# Designing a minibinder for a peptidase A2 domain-containing protein

The target is a peptidase A2 domain-containing protein from unclassified Candidatus Omnitrophota.

Target sequence: MSVDFPIGTKVISLGRVTNPVVPILVRTRTGYAPFDFLVDTGADCSMMPVSVAETELGFSFARASQETFFGIEGSGLRVYRGWVSLKIGPYPLRVRCVFSPHERSPLILGRMDVFRHFTIAFDNRFHRIRFTKLTR

Starting binder: MLEAAKRLLREKARREYPDYLVKAHGEPKYDPYTNRYWQYFVLFPKDGSDDGALAQSVYVDADEVEAAQ

In silico complex, binder last:
């Protein structure tokens, strides 16, 4: 009842750091397709760029109202919201997602609608993230 | 080295998941802890069911990759 994702590293100006980015299948207009999400325990809610939501998932925000979304740093980000269907390994989920108008915004897998379904272990000994499905 | 790793990973993915169409996702990566190359694959059931799609990692030993060059 677990799925494992090996994790790598990336190089930033301060050096090499763990990069817990995993492929999540997201339901698009043409079926499930893989997207690379940063698993982020500091994020209340999952996030993706508006451009991805519009081009891949078929969302329209032309008449939608923006909302302010506060991250860990406390500064607001003007976003839209909606529901996204995704699969973590074999496990389908419907999750709330915020959509950032900034095209370079990362894809973030946050806590809302995700953490209640799994024990999530960041295992640096084996360089992997393990999602263990809760049986409830 | 990378081309040999890609070929071996795809061959292994097809062997391990014979009931799926396999599509590589991203580039192969090297894991120095286990001395293996790995890559994610998206797996689509051959019966055409999109709901059965999976994302999985596949591994090959670096020694195998060197031998295949």
């Amino acid at each position: 009842m677990s799925v494992d994702f090996p994790i790598g590293t990336k190089v930033i100006s301060l050096g090499r750091v763990t990069n817990p980015v995993v492929p999540i299948l997201v339901r698009t207009r043409t079926g499930y397709a893989p997207f690379d999400f940063l698993v982020d325990t500091g994020a209340d809610c999952s996030m993706m760029p508006v451009s991805v939501a519009e081009t891949e998932l078929g969302f329209s925000f032309a008449r939608a109202s923006q909302e302010t979304f506060f991250g860990i740093e406390g500064s607001g980000l003007r976003v839209y919201r909606g529901w996204v269907s995704l699969k973590i390994g074999p496990y389908p989920l419907r999750v709330r997602c915020v959509f950032s108008p900034h095209e370079r915004s990362p894809l973030i897998l946050g806590r809302m609608d995700v953490f209640r379904h799994f024990t999530i272990a960041f295992d640096n000994r084996f360089h992997r993230i393990r999602f263990t499905k809760l049986t409830r | 080295m990378l081309e040999a790793a890609k070929r071996l990973l795809r061959e292994k993915a097809r062997r391990e998941y014979p009931d799926y169409l396999v599509k590589a996702h991203g580039e192969p990566k090297y894991d120095p802890y286990t001395n293996r190359y790995w890559q994610y694959f998206v797996l689509f059931p051959k019966d055409g069911s999109d709901d059965g799609a999976l994302a999985q990692s596949v591994y090959v030993d670096a020694d195998e990759v060197e031998a295949a060059q």

All structures and changes in binding described here are computed predictions, not laboratory measurements.

## Design 1

What does Y40Q do to the binder, whose tyrosine lies against the target's F5, P6 and P23 and hydrogen-bonds to the P6 backbone?

Predicted binding is weaker than at the start. The binder has no reliable placement, probably because glutamine cannot cover this nonpolar patch as an aromatic ring does.

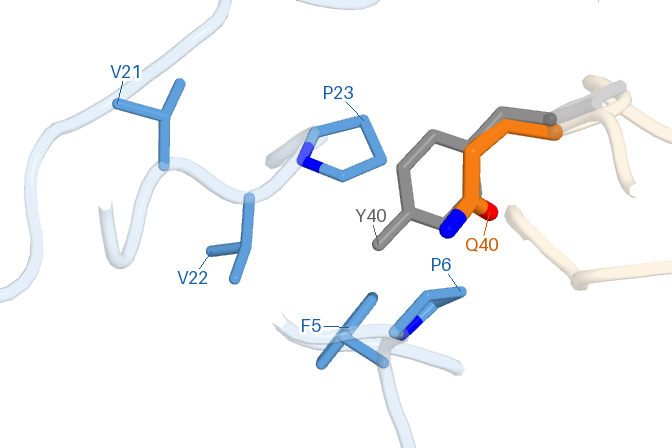
Y40Q beside target F5, P6 and P23, with the old side chain gray, the new one orange and target residues blue. These views use one predicted model apiece and draw its polar contacts as dashes; only those that persist from model to model count as bonds in the text.

## Design 2

How does H25Y+Y33E+L54I+S57K fare, replacing residues that touch the target's P34 and D36, H127, P90, and P6, respectively?

It is predicted to weaken binding. No dependable complex emerges, and the four effects cannot be separated.

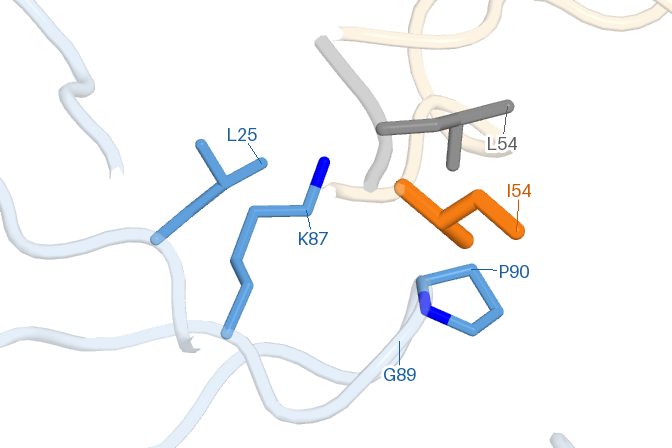
L54I near target L25, K87 and P90.

## Design 3

What about H25Y+G52W+L54S+A55W? H25 meets target P34 and D36, while the others graze its K87 and rest on its P90 and L25.

By the model, this design is far less likely to bind. Its position is uncertain; two tryptophans may be too bulky where small residues stood.

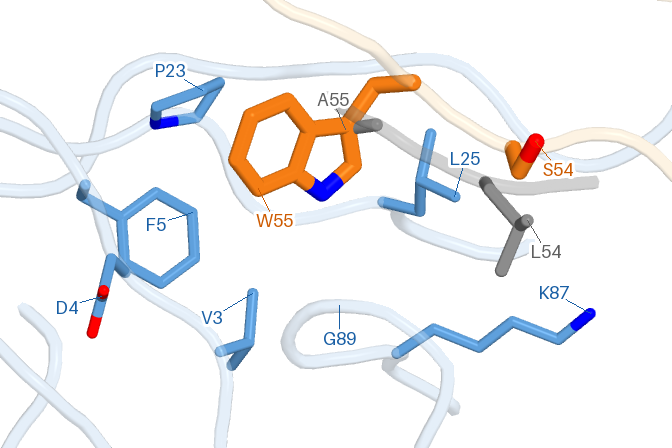
A55W+L54S near target P23, L25 and K87.

## Design 4

What follows from D50Y+A53K+S57R+Y59W? D50 forms a salt bridge with target R27, A53 touches target Y32 and K87, and S57 and, faintly, Y59 meet target P6.

Predicted binding is much weaker, with no convincing arrangement. Removing an acid and adding lysine near the target's positive R27 and K87 may contribute.

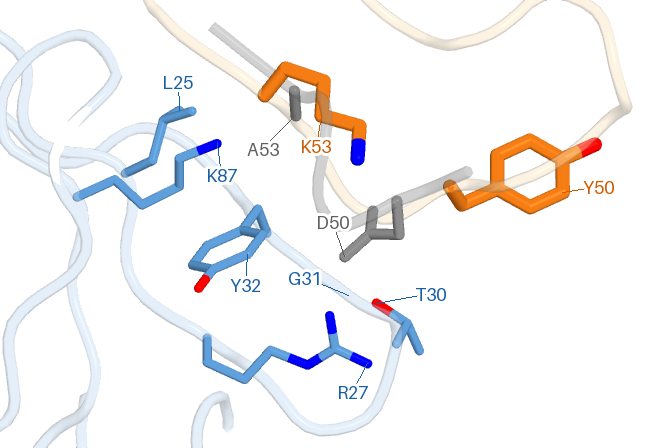
D50Y+A53K laid onto the earlier pose, near target R27, Y32 and K87.

## Design 5

What does H25Y do alone, at a loop histidine that leans on target P34 and hydrogen-bonds to target D36?

It is predicted to strengthen binding, making this the best design so far. Tyrosine keeps the D36 bond and reaches the target's P6 and P23. The binder shifts, giving up some contacts while its D31, P32 and W38 engage target R128, F126 and D4. The gain may owe as much to this repositioning as to the ring itself.

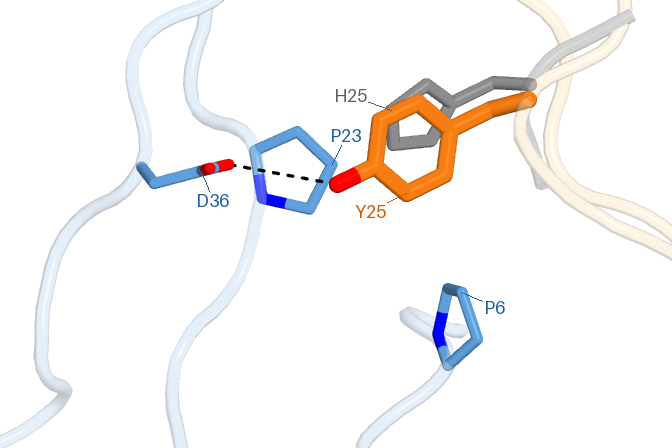
H25Y near target P6, P23 and D36, with the old binder laid onto the new pose.

## Design 6

With H25Y carried forward, what does Y25V+K29N+Y40G+L54Y bring? The first three original residues all touch target P6, and L54 touches target P90.

The set is predicted to be strongly deleterious, and the model cannot place the binder reliably. Losing two aromatic rings plausibly uncovers the target's P6 and P23.

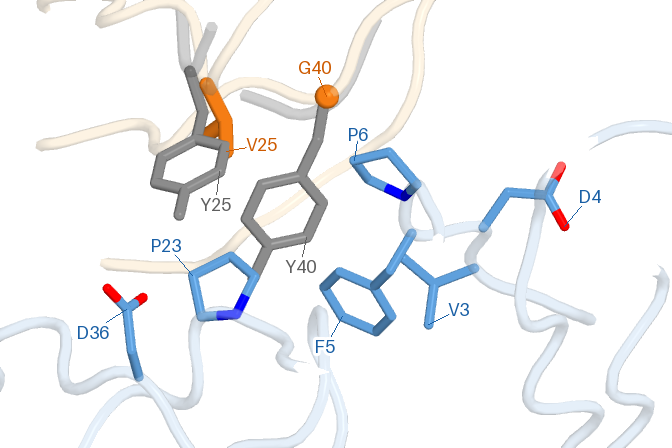
Y40G+Y25V near target F5, P6, P23 and D36.

## Design 7

How does Q56L perform, where the strand glutamine hydrogen-bonds to the target's S2 backbone and lies against its V3?

Predicted binding is far weaker. Leucine only brushes V3, and binder A55 and Y59 lose hydrogen bonds to target G89 and R128. In this pose, glutamine's amide seems to hold the strand in place.

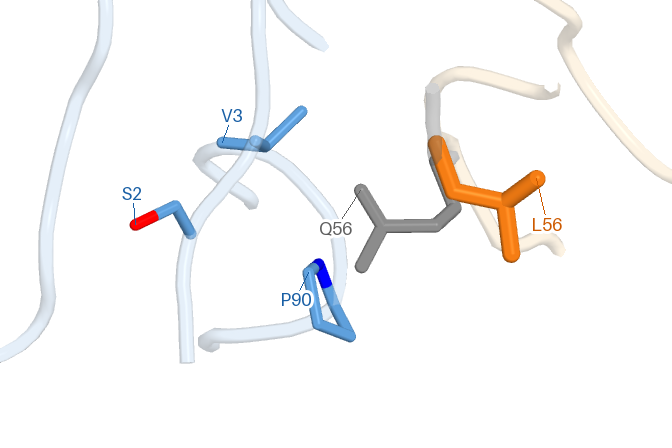
Q56L near target S2, V3 and P90.

## Design 8

What happens with W38Y, at a strand tryptophan spanning the target's D4, F5, P6 and R128?

The mutation is predicted to weaken binding greatly. Tyrosine retains only P6, the binder moves, and its D31 loses the salt bridge to target R128. The smaller ring probably cannot span the same surface.

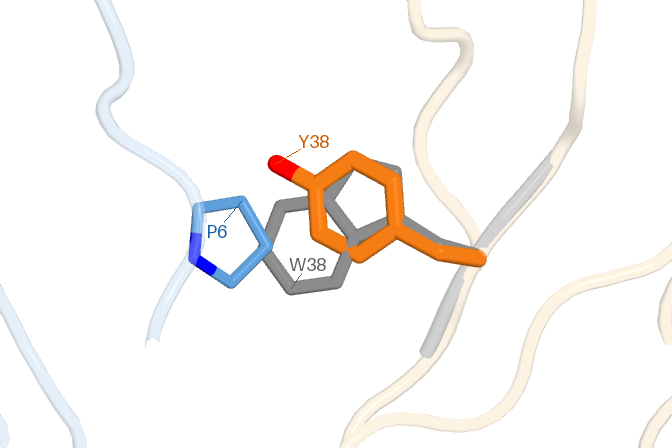
W38Y beside target P6, with the old binder laid onto the new pose.

## Design 9

What comes of D31F+P32D+Y40F+A53E? On the target, D31 pairs with R128, P32 touches F126, Y40 covers the patch around F5, and A53's backbone bonds to K87.

Binding is much less likely by the model, which finds no trustworthy pose. Losing the D31 salt bridge may matter, but this design isolates no mutation.

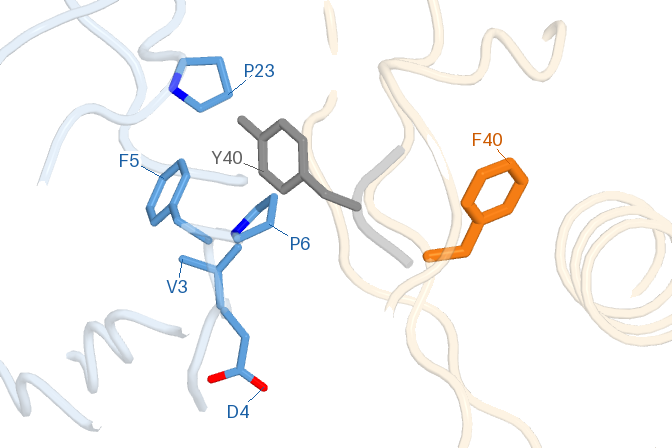
Y40F laid onto the earlier pose, near target F5, P6 and P23.

## Design 10

And K29N+D51E+G52A+Y59L? On the target, K29 touches P6, D51 pairs with R27, G52 skims K87, and Y59 hydrogen-bonds to D4, R128 and R130.

Predicted binding weakens sharply. E51 and A52 preserve their contacts, but N29 and L59 find no lasting partner and the binder shifts. Those two mutations are the likelier causes.

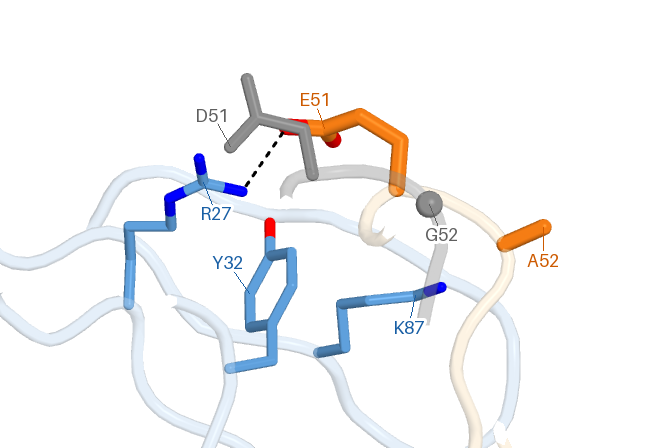
D51E+G52A near target R27, Y32 and K87.

## Design 11

What does Q56M do at the glutamine that holds the target's S2 backbone and V3?

It is predicted to be deleterious. Methionine turns to target P90, and binder Y59 stops resting on target D4. Like leucine, it lacks the amide, though its new contact may soften the loss.

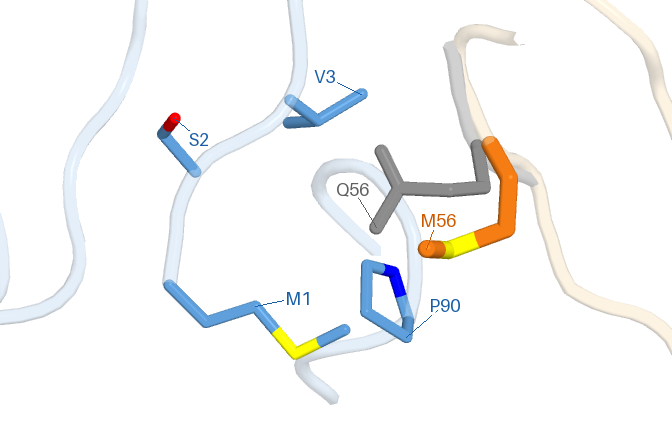
Q56M near target S2, V3 and P90.

## Design 12

How does Y40F fare alone, where tyrosine covers target V3, F5, P6 and P23 and now hydrogen-bonds to the P23 backbone?

Predicted binding is stronger, so Y40F joins H25Y in the best design so far. Phenylalanine keeps the packing without the hydrogen bond. The ring appears to be what matters, and burying a hydroxyl may cost more than its bond repays.

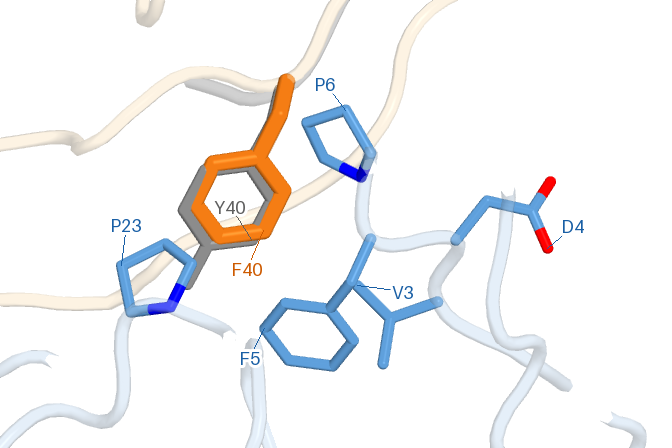
Y40F against target V3, F5, P6 and P23.

## Design 13

What results from Y25M+Y33N+F44P+Y59L? On the target, Y25 touches P23, Y33 touches F126, F44 grazes Y32, and Y59 bonds to D4, R128 and R130.

The model rates binding as far less likely and leaves the placement unresolved. Four aromatic rings disappear, and proline may also disrupt the binder's third strand.

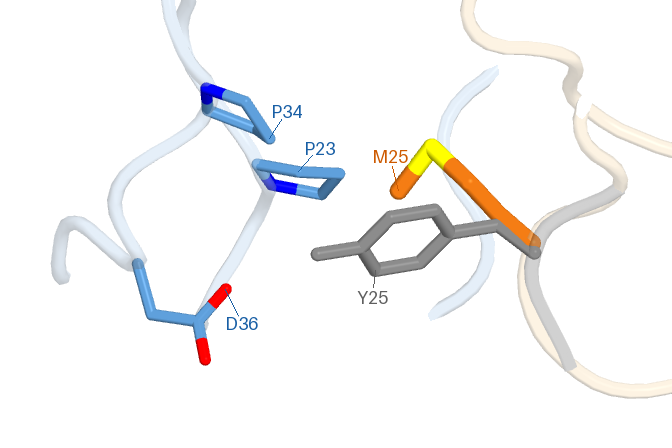
Y25M laid onto the earlier pose, near target P23, P34 and D36.

## Design 14

What is the effect of Y59E, at the strand tyrosine that hydrogen-bonds to target D4, R128 and R130?

It is predicted to be highly deleterious. Glutamate forms a salt bridge with R128 but loses the other partners, and binder W38 leaves target D4 and F5. One charge pair apparently cannot replace that network, and the acidic D4 may repel glutamate.

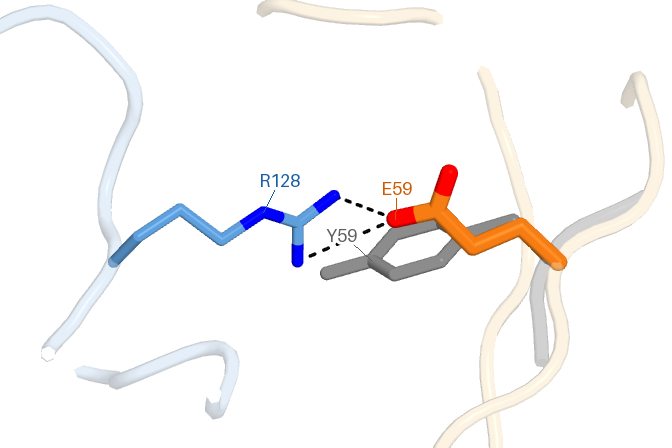
Y59E beside target R128, with the old binder laid onto the new pose.

## Design 15

What does A53V+A55L+Q56L+S57A do? The original residues, in and just before the binder's fourth strand, make backbone-involving hydrogen bonds with target K87, G89, S2 and D4, respectively.

Together they are predicted to strengthen binding, and all four enter the best design so far. V53 keeps the K87 bond and adds target L25 and Y32, L55 nestles against target P23, L25 and P34, and A57 meets target P6. L56 has no stable partner.

The binder shifts, leaving target R128 and F126 for H127. Broader nonpolar packing probably outweighs the lost bonds and makes Q56 dispensable, though no single mutation can be credited.

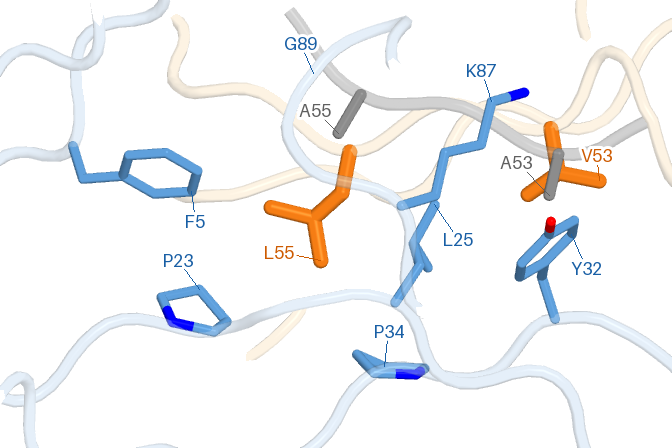
A55L+A53V near target P23, L25, Y32 and P34.

## Design 16

What about L54E, at the strand leucine resting on target P90?

The mutation is predicted to be neutral and is not kept. Glutamate only skims target L25, K87 and P90, suggesting that leucine's contact contributes little here.

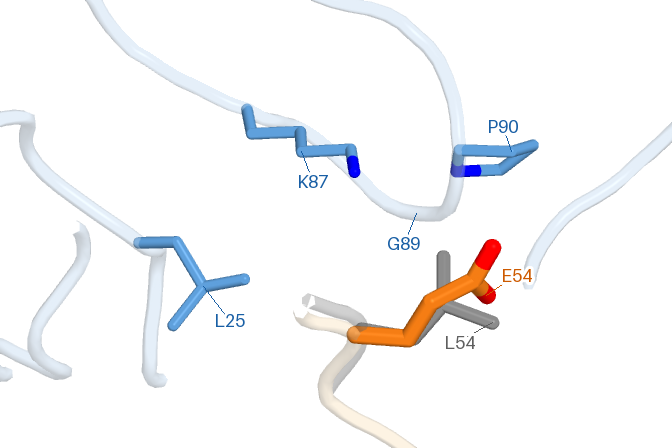
L54E near target L25, K87 and P90.

## Design 17

How does Y25N turn out, where tyrosine lies against target P23, P34 and D36 and hydrogen-bonds to D36?

Predicted binding is essentially unchanged, and tyrosine stays. Asparagine touches only P34. Perhaps the ring matters less now that binder L55 also covers target P23 and P34.

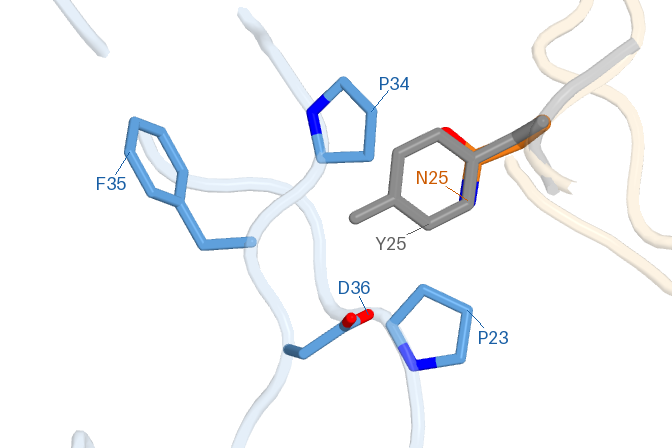
Y25N near target P23, P34 and D36.

## Which design is best overall?

Design 15, carrying H25Y+Y40F+A53V+A55L+Q56L+S57A, has far stronger predicted binding than the start and a confidently modelled interface.

Final binder: MLEAAKRLLREKARREYPDYLVKAYGEPKYDPYTNRYWQFFVLFPKDGSDDGVLLLAVYVDADEVEAAQ

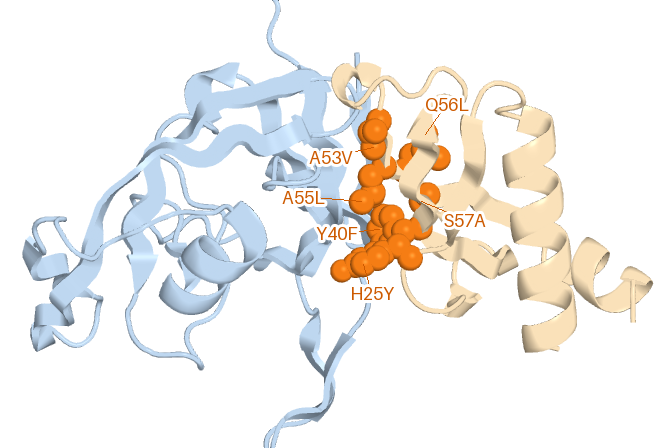
The final complex, with the target pale blue, the binder pale orange and mutated side chains as orange spheres.

## What does this target want from a binder?

The predictions favor nonpolar coverage of the target's F5, P6, P23, L25, Y32 and P34. On the binder, that means an aromatic ring at 40, preferably phenylalanine, tryptophan at 38, and aliphatic V53, L55 and A57, tested only as a group with L56. The acidic binder residues D50 and D51 pair with target R27 at the edge. Tyrosine is favored over histidine at binder position 25, although asparagine does about as well in the final design, and position 54 tolerates glutamate.

The predictions disfavor glutamine at 40, a smaller ring at 38, glutamate in place of Y59, and a nonpolar replacement for Q56 without the neighboring mutations. Combinations that put tryptophan at 52 and 55, or a charge at 53, also fare poorly in the model.